# Designing a minibinder against a tail assembly chaperone

The site on this tail assembly chaperone sets exposed aromatic and aliphatic side chains beside charged ones. A binder must shield the greasy surface from water without burying a charge that has no partner. All structures and binding outcomes here come from computation, not experiment.

Target sequence: MNAGKIIKLTDGTTIEAKMNFGTIFYLDQIGGSKLGRRIDKLEKIGKATDSDKMNFAAKLIYAMVRSNGRKVTFDEALQLVPPDPSELLEVVEAYQKEVDKIKKKEESKAQMKAFSSR

Starting binder, 94 residues: MPSEKEYKELLDFLEALLNAAEKYELMVEKGSKEGKIAAAMIYLLRELIKALKKGKELSKEFKKDLYSLLKEYFPPPPDEDTYAGRYYRKLVGL

In silico complex, binder last:
Amino acid sequence: MNAGKIIKLTDGTTIEAKMNFGTIFYLDQIGGSKLGRRIDKLEKIGKATDSDKMNFAAKLIYAMVRSNGRKVTFDEALQLVPPDPSELLEVVEAYQKEVDKIKKKEESKAQMKAFSSR
Amino acid sequence: MPSEKEYKELLDFLEALLNAAEKYELMVEKGSKEGKIAAAMIYLLRELIKALKKGKELSKEFKKDLYSLLKEYFPPPPDEDTYAGRYYRKLVGL
């Protein structure tokens, strides 16, 4: 079981920053997954803004806080974003790396199975 | 009786839940406890959505299974006073 990173919010409370089922659900609900992919593309060409990254961090905070049972609006979540959201954004990067690893494993197994059955 | 809008909102909510469960399945190791739970959740959500579209009632055993998975692995239900929120709370016995 992978433990999430503990992130301190601006109101002094903490959350476990983890891409679990609930976080994925709430992030998708507010367009956070789409924004994250857009920011990733923009970052590769040097055009990602601090505003884009803060907006995404707010969506991520919203999703994680809602997933832990705390009811917040997006505006309230925006106020909770730490001044440096780097640790928070690393959680999403780690999640994406793990998903990519699993997909490559599944592709390799399918290739081996298909080859073996010839 | 839910309005047509409320019924659509419920289906949209459940479809979003299903989509999230499918994404969650990708992050967990196949064959693990979490992977088996994700697969069961996906199956039960698909059956629920199909039944709702056909106006069919699901068995008590099916609802109990879905409740157990949602209670343990889905975040606390939405507190909004929406049809989807009320349906979800009733489904899980809240």
């Amino acid at each position: 079981m992978n433990a999430g990173k503990i992130i301190k919010l601006t109101d002094g409370t903490t959350i476990e920053a983890k891409m679990n089922f609930g976080t994925i659900f709430y992030l998708d609900q507010i367009g956070g997954s789409k924004l994250g992919r857009r920011i990733d593309k923009l970052e590769k060409i040097g055009k990602a803004t601090d505003s884009d990254k803060m907006n995404f961090a707010a969506k991520l905070i919203y999703a994680m806080v809602r997933s832990n049972g705390r009811k917040v609006t997006f505006d309230e979540a925006l106020q909770l974003v730490p001044p440096d959201p780097s640790e928070l954004l690393e959680v999403v990067e780690a999640y994406q790396k793990e998903v990519d690893k699993i997909k490559k494993k599944e592709e390799s197994k399918a290739q081996m199975k298909a080859f073996s059955s010839r | 009786m839910p309005s047509e809008k409320e019924y659509k909102e419920l289906l949209d909510f459940l479809e979003a839940l299903l989509n999230a469960a499918e994404k969650y399945e990708l992050m967990v190791e196949k064959g693990s406890k979490e992977g088996k739970i994700a697969a069961a959740m996906i199956y039960l959500l698909r059956e629920l959505i199909k039944a709702l579209k056909k106006g069919k009632e699901l068995s008590k055993e099916f609802k109990k299974d879905l409740y157990s998975l949602l209670k343990e692995y889905f975040p606390p239900p939405p507190d909004e006073d929406t049809y989807a929120g009320r349906y979800y709370r009733k489904l899980v016995g809240l």

Each design adds several swaps to the baseline, the best binder so far. Swaps are always in the binder, and target residues are labelled as such.

## 1. A16->M, A20->G, A21->D and M27->Q

All four sit in helix 1. A16 grazes target F25 and Q29, A20 lies against target F21, I24 and F25, A21 meets target F21, and M27 touches target M19, I24 and Y95. When it comes to these swaps, predicted binding gets far worse. No reliable pose emerges. A charge beside an aromatic ring and a helix-loosening glycine are both plausible causes.

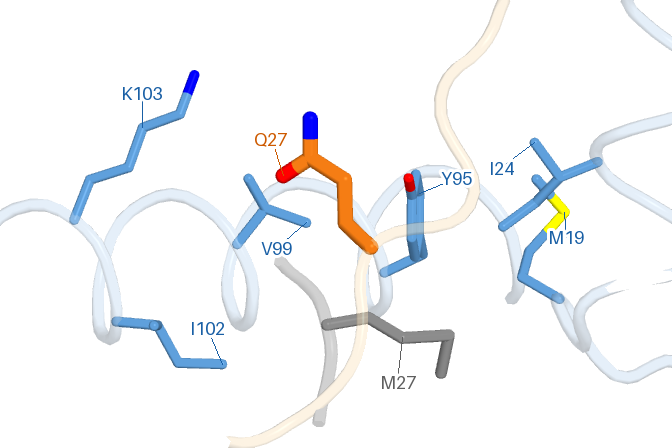
M27->Q, laid onto the earlier pose, near target M19, I24 and Y95, with the old side chain gray, the new one orange and target residues blue. Throughout, dashed lines are the polar contacts of just the one model drawn; the discussion ignores those that don't recur across predictions.

## 2. E34->K, F74->Y and E80->Q

Loop residue F74 rests on target F21 and F25, E80 brushes target K71, and E34 in helix 2 has no lasting contact. The swaps make predicted binding weaker, and the pose is uncertain. Tyrosine's hydroxyl may be poorly accommodated among the target's rings.

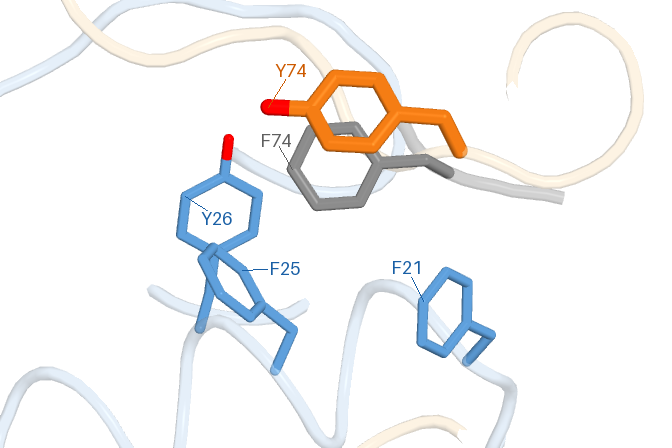
F74->Y beside target F21, F25 and Y26.

## 3. K30->H, E34->W, F74->R and P75->F

F74 covers the two target phenylalanines and P75 touches target G22, while K30 and E34 make no regular contact. Predicted binding after these swaps is worse than the baseline's. With no dependable pose, one can only suspect the added charge at 74 or the loss of proline's rigidity.

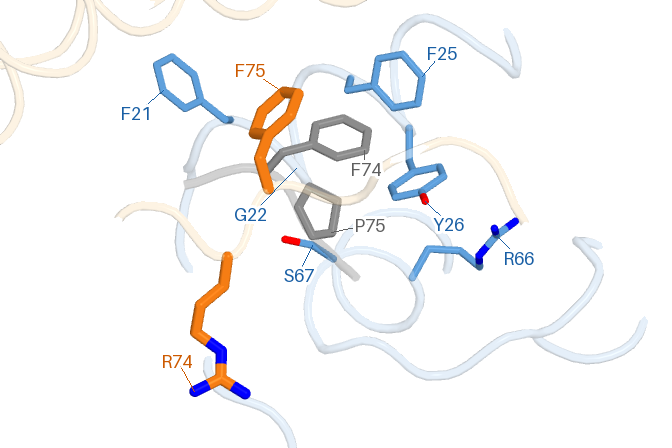
P75->F and F74->R near target F21, G22, F25 and Y26.

## 4. A16->G, Y24->W, F74->M and K90->R

Y24 in helix 1 lies against target N20, F21 and I24. A16 and F74 both reach target F25, and K90 in helix 4 has no stable contact. This variant is predicted to be a better binder and becomes the baseline.

W24 touches target N20 and F21, M74 retains target F21 and F25, G16 skims target F25, and R90 stays uninvolved. A broader ring and a flexible methionine may fit around target F21 more closely, but no swap can be credited alone.

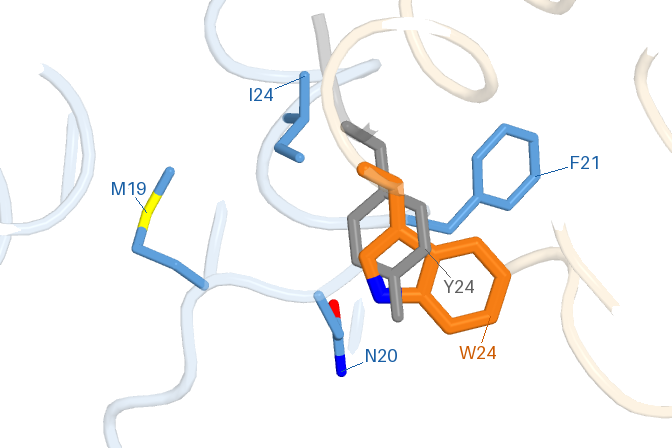
Y24->W beside target N20, F21 and I24.

## 5. W24->Y, M27->L and E29->P

W24 meets target N20 and F21, M27 reaches target M19, I24 and I102, and loop residue E29 has no persistent partner. The variant should, by prediction, bind less tightly than the baseline.

Y24 regains target I24, but L27 leaves target M19 and I24, touching target E98 and I102. P29 makes no contact, and P75 loses target G22. Leucine may lack methionine's reach, though the other swaps could also matter.

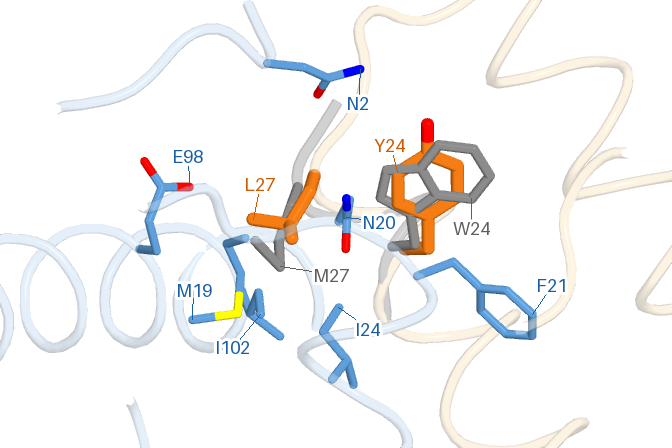
M27->L and W24->Y among target M19, F21, I24, E98 and I102.

## 6. L10->Y, I37->V and T82->D

L10 in helix 1, I37 in helix 2 and loop residue T82 all lack regular target contacts. When these swaps are introduced, predicted binding improves, and they are carried forward.

D82 forms a salt bridge with target R66, the likeliest source of the gain, although Y10 and V37 could act through the fold. Y73 gains target F21 and a backbone hydrogen bond with target G22, which M74 now also touches. P75 and P76 give up contacts with target Y26, and P75 with target G22.

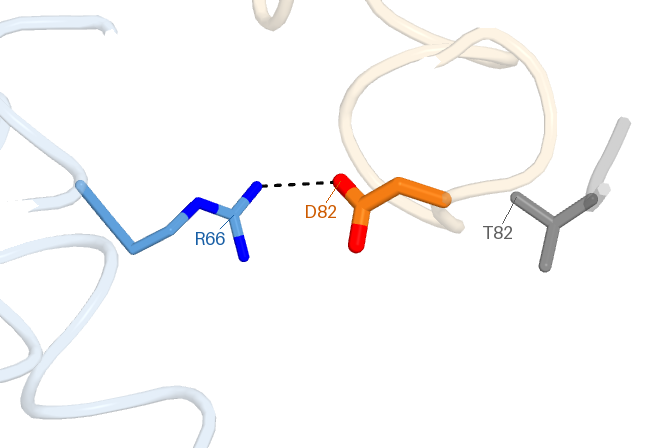
T82->D and target R66, with the old binder laid onto the new pose.

## 7. N19->Y, E25->P and D79->E

In helix 1, N19 grazes target D28 and E25 has no consistent contact. Loop residue D79 forms a salt bridge with target K71. With these swaps, modelled binding gets far worse.

Y19 reaches target I24 and D28, but E79 loses target K71, and K23 trades its salt bridge with target D28 for one with target E106. P25, still without contact, may distort the helix.

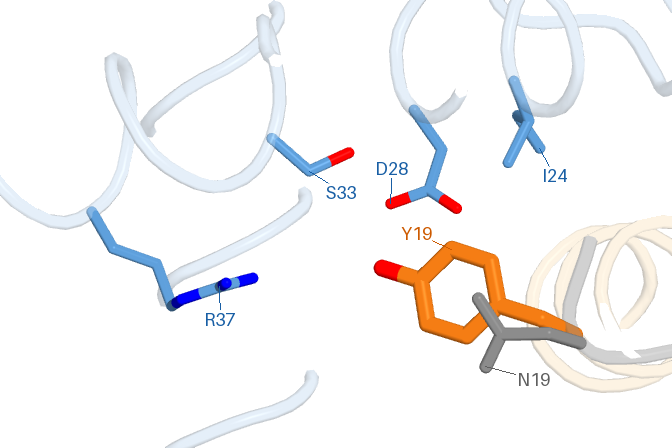
N19->Y near target I24 and D28.

## 8. A21->R, K23->I and D79->N

A21 touches target F21, K23 in helix 1 crosses target I24 and pairs with target D28, and D79 pairs with target K71. The swaps make predicted binding much weaker, leaving no trustworthy pose. Neither isoleucine nor asparagine can form a salt bridge, and arginine probably crowds target F21.

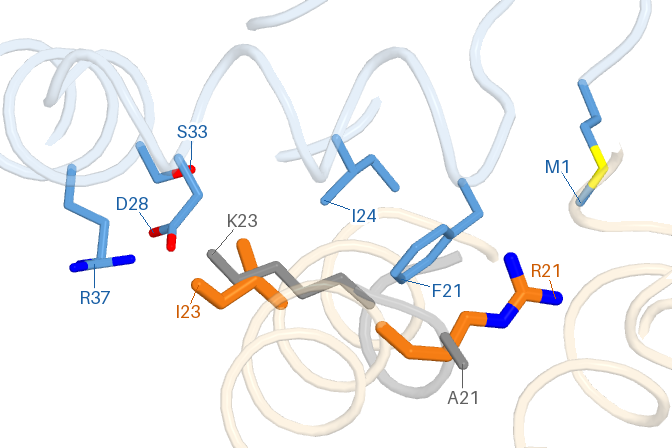
K23->I and A21->R near target F21, I24 and D28.

## 9. F13->A, G16->V and E25->I

In helix 1, F13 rests on target F25, G16 skims it, and E25 has no partner. Predicted binding after these swaps is far worse than the baseline's, and the pose is unresolved. Alanine likely uncovers the target's ring, while valine adds bulk close to it.

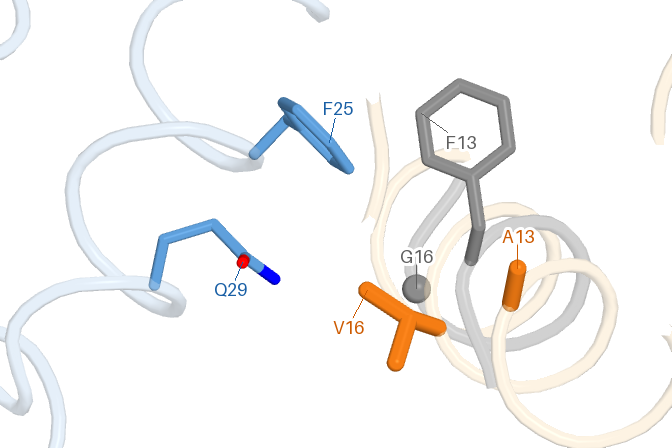
G16->V and F13->A near target F25 and Q29.

## 10. L17->F, A21->V, W24->L and D82->W

L17, A21 and W24 line the helix 1 face against target F21, with L17 also touching target F25. D82 pairs with target R66. This variant is predicted to be a far worse binder, with no credible pose. Reshaping the surface around target F21 may spoil the fit, and tryptophan cannot supply aspartate's charge.

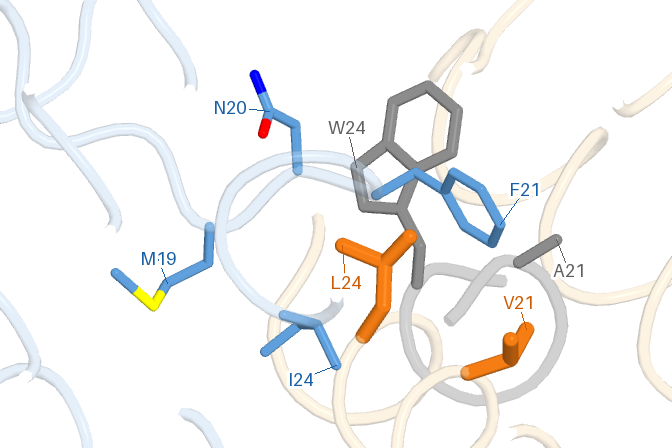
W24->L and A21->V beside target N20, F21 and I24.

## 11. F13->M, L17->V and A21->M

Together, F13, L17 and A21 cover target F25 and F21. The variant is expected to bind far less tightly than the baseline, and the model settles on no pose. All three replacements are hydrophobic, which suggests that shape matters as well as greasiness.

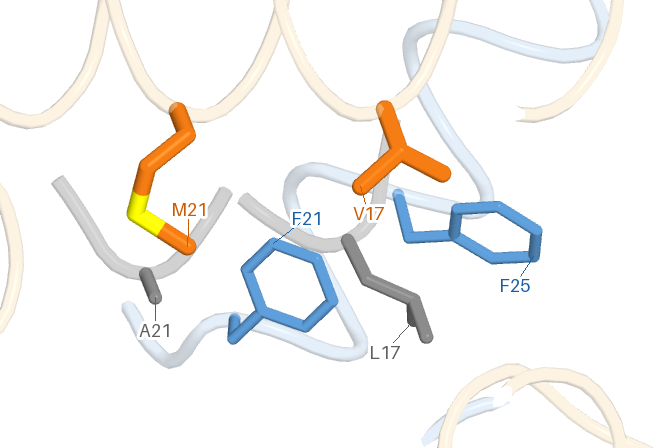
L17->V and A21->M beside target F21 and F25.

## 12. L17->Q, N19->I, A20->S and Y73->H

L17 and A20 lie against target F21 and F25, and N19 brushes target D28. Y73 in helix 3 touches target F21 and bonds to the backbone of target G22. When these swaps are introduced, predicted binding declines sharply. The pose is unreliable, perhaps because glutamine and serine bring polar groups onto a nonpolar patch.

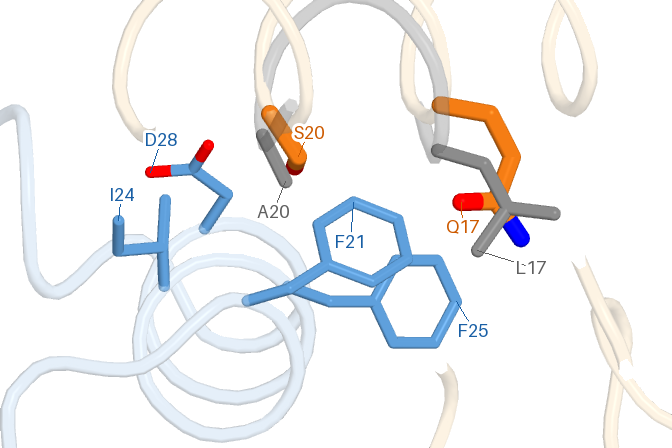
A20->S and L17->Q near target F21, I24 and F25.

## 13. F13->A, N19->D, E25->I and P78->I

F13 meets target F25, N19 grazes target D28, loop residue P78 touches target K71, and E25 has no regular contact. With these swaps, computed binding gets far worse.

I78 keeps target K71, but A13, D19 and I25 make no lasting contact. D79 loses its salt bridge, and Y73 loses target F21 and G22. Besides the missing ring at 13, repulsion between D19 and target D28 may contribute.

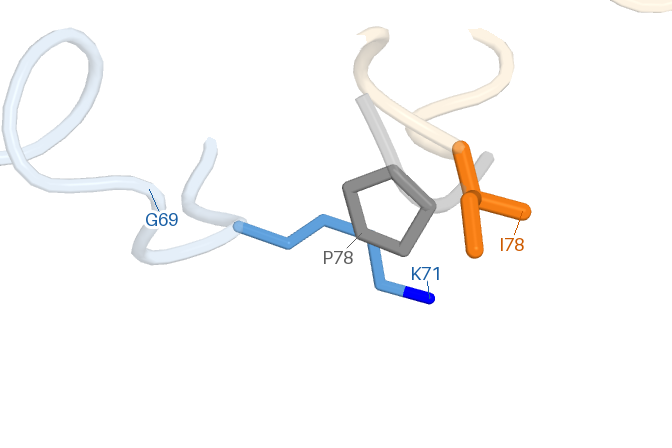
P78->I near target G69 and K71.

## 14. M27->Y, M74->W and D79->Q

M27 touches target M19, M74 spans target F21, G22, F25 and Y26, and D79 pairs with target K71. The swaps make predicted binding weaker.

Y27 hydrogen-bonds to target E98 and W74 to target Y26, but Q79 touches target K71 without a salt bridge. A21 and Y73 both lose target F21. The larger rings may displace the binder, at a cost the new hydrogen bonds do not repay.

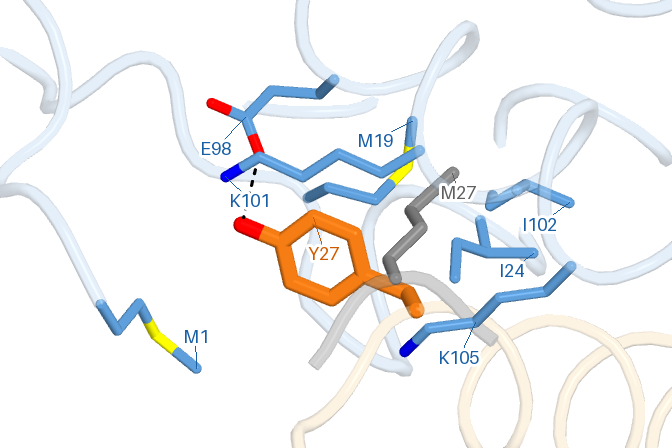
M27->Y near target M19, E98 and I102.

## 15. F13->L, A20->F and M74->Q

All three original residues touch target F25, and A20 and M74 also meet target F21. Predicted binding after these swaps is far worse than the baseline's, with no convincing pose. Phenylalanine probably overfills the space at 20, and glutamine offers methionine's length without its nonpolar character.

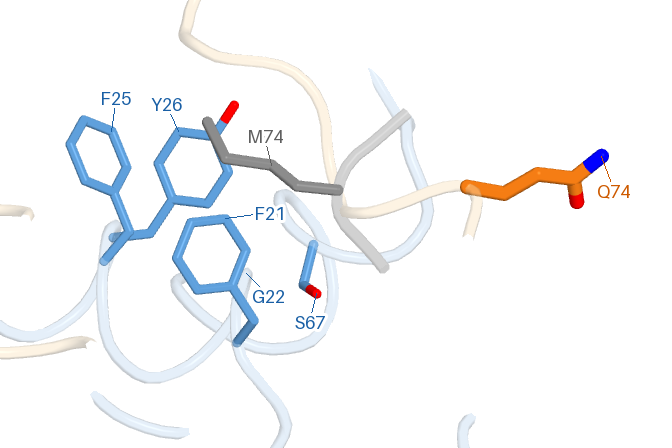
M74->Q, laid onto the earlier pose, near target F21, G22, F25 and Y26.

## 16. Y43->F, Y88->M and L91->I

Y43 in helix 2, and Y88 and L91 in helix 4, have no sustained target contact. This variant is predicted to be a better binder and becomes the baseline.

The new residues also stay off the target. Y83 gains a hydrogen bond to target Q29 and A84 meets target Y26, while Y73 loses target F21 and G22, and P78 loses target K71. Internal repacking may reposition helix 4, but the contacts do not establish the cause.

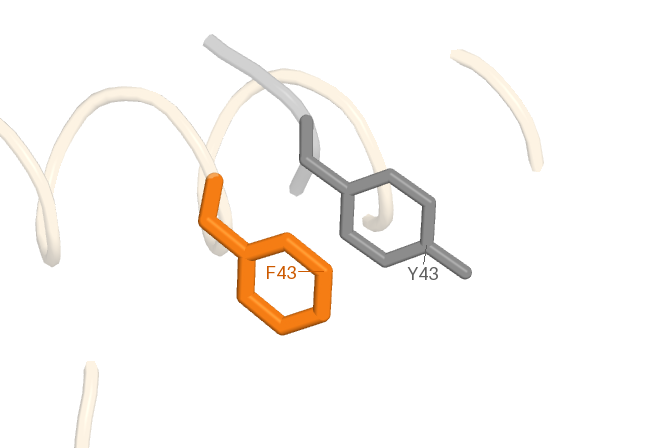
Y43->F, with no target residue close enough to be drawn.

## 17. M27->Q, M74->I and P77->M

M27 lies against target M1, Y95, E98 and I102. M74 spans target F21, G22, F25 and Y26, and loop residue P77 grazes target R66, G69 and K71. The variant should, by prediction, bind far less tightly than the baseline.

Q27 hydrogen-bonds with target M19 and K105 but leaves target Y95 and E98. I74 loses target G22, M77 remains peripheral, and Y83 loses its bond to target Q29. A polar amide at 27 and a branched chain at 74 may both fit less well than methionine.

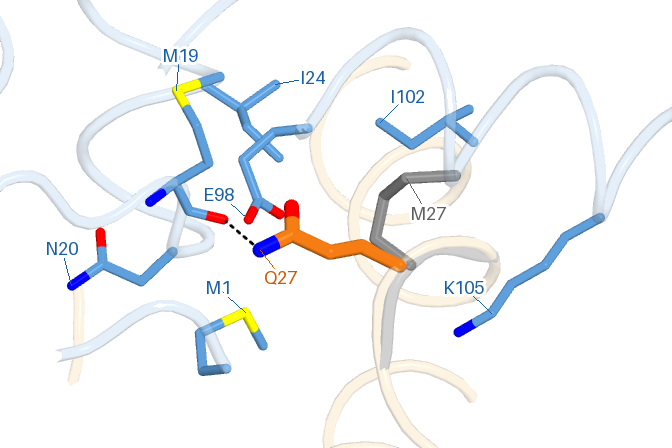
M27->Q near target M1, M19, I102 and K105, with the old binder laid onto the new pose.

## What the target asks of a binder

The best binder is design 16, which combines the swaps of designs 4, 6 and 16. It is predicted to bind far better than the start, with a confidently modelled interface.

Final sequence: MPSEKEYKEYLDFLEGLLNAAEKWELMVEKGSKEGKVAAAMIFLLRELIKALKKGKELSKEFKKDLYSLLKEYMPPPPDEDDYAGRYMRRIVGL

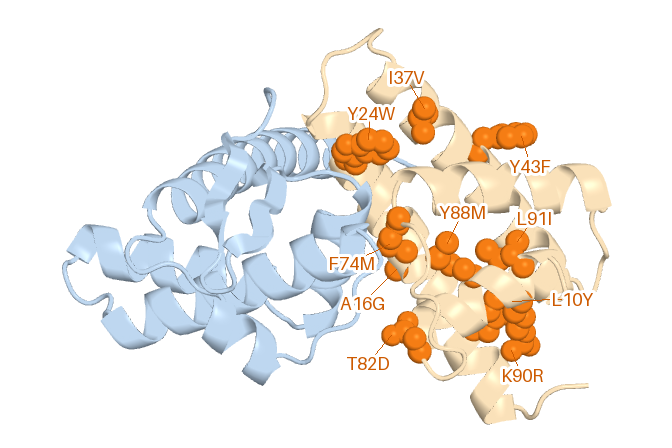
The whole final complex, with the target pale blue, the binder pale orange and side chains that differ from the start as orange spheres.

Because swaps always come in groups, the preferences at single positions are inferences. The predictions favor a closely fitted nonpolar surface over target F21, I24 and F25. Helix 1 supplies it with an aromatic F13, an aliphatic L17, small alanines at 20 and 21, and a broad W24, supported by M41 and L70. Flexible methionines suit position 27, near target Y95 and I102, and position 74, across target F21, G22, F25 and Y26.

Around this patch, the predictions favor complementary charges: K23 for target D28, and the short acids D79 and D82 for target K71 and R66. Helix 4 adds Y83 against target Q29 and A84 against target Y26.

They disfavor extra bulk at 20 and 21, polar or charged groups against the target's phenylalanines, a smaller residue at 13, proline within helix 1, and loss of the salt bridges, even where new contacts form elsewhere.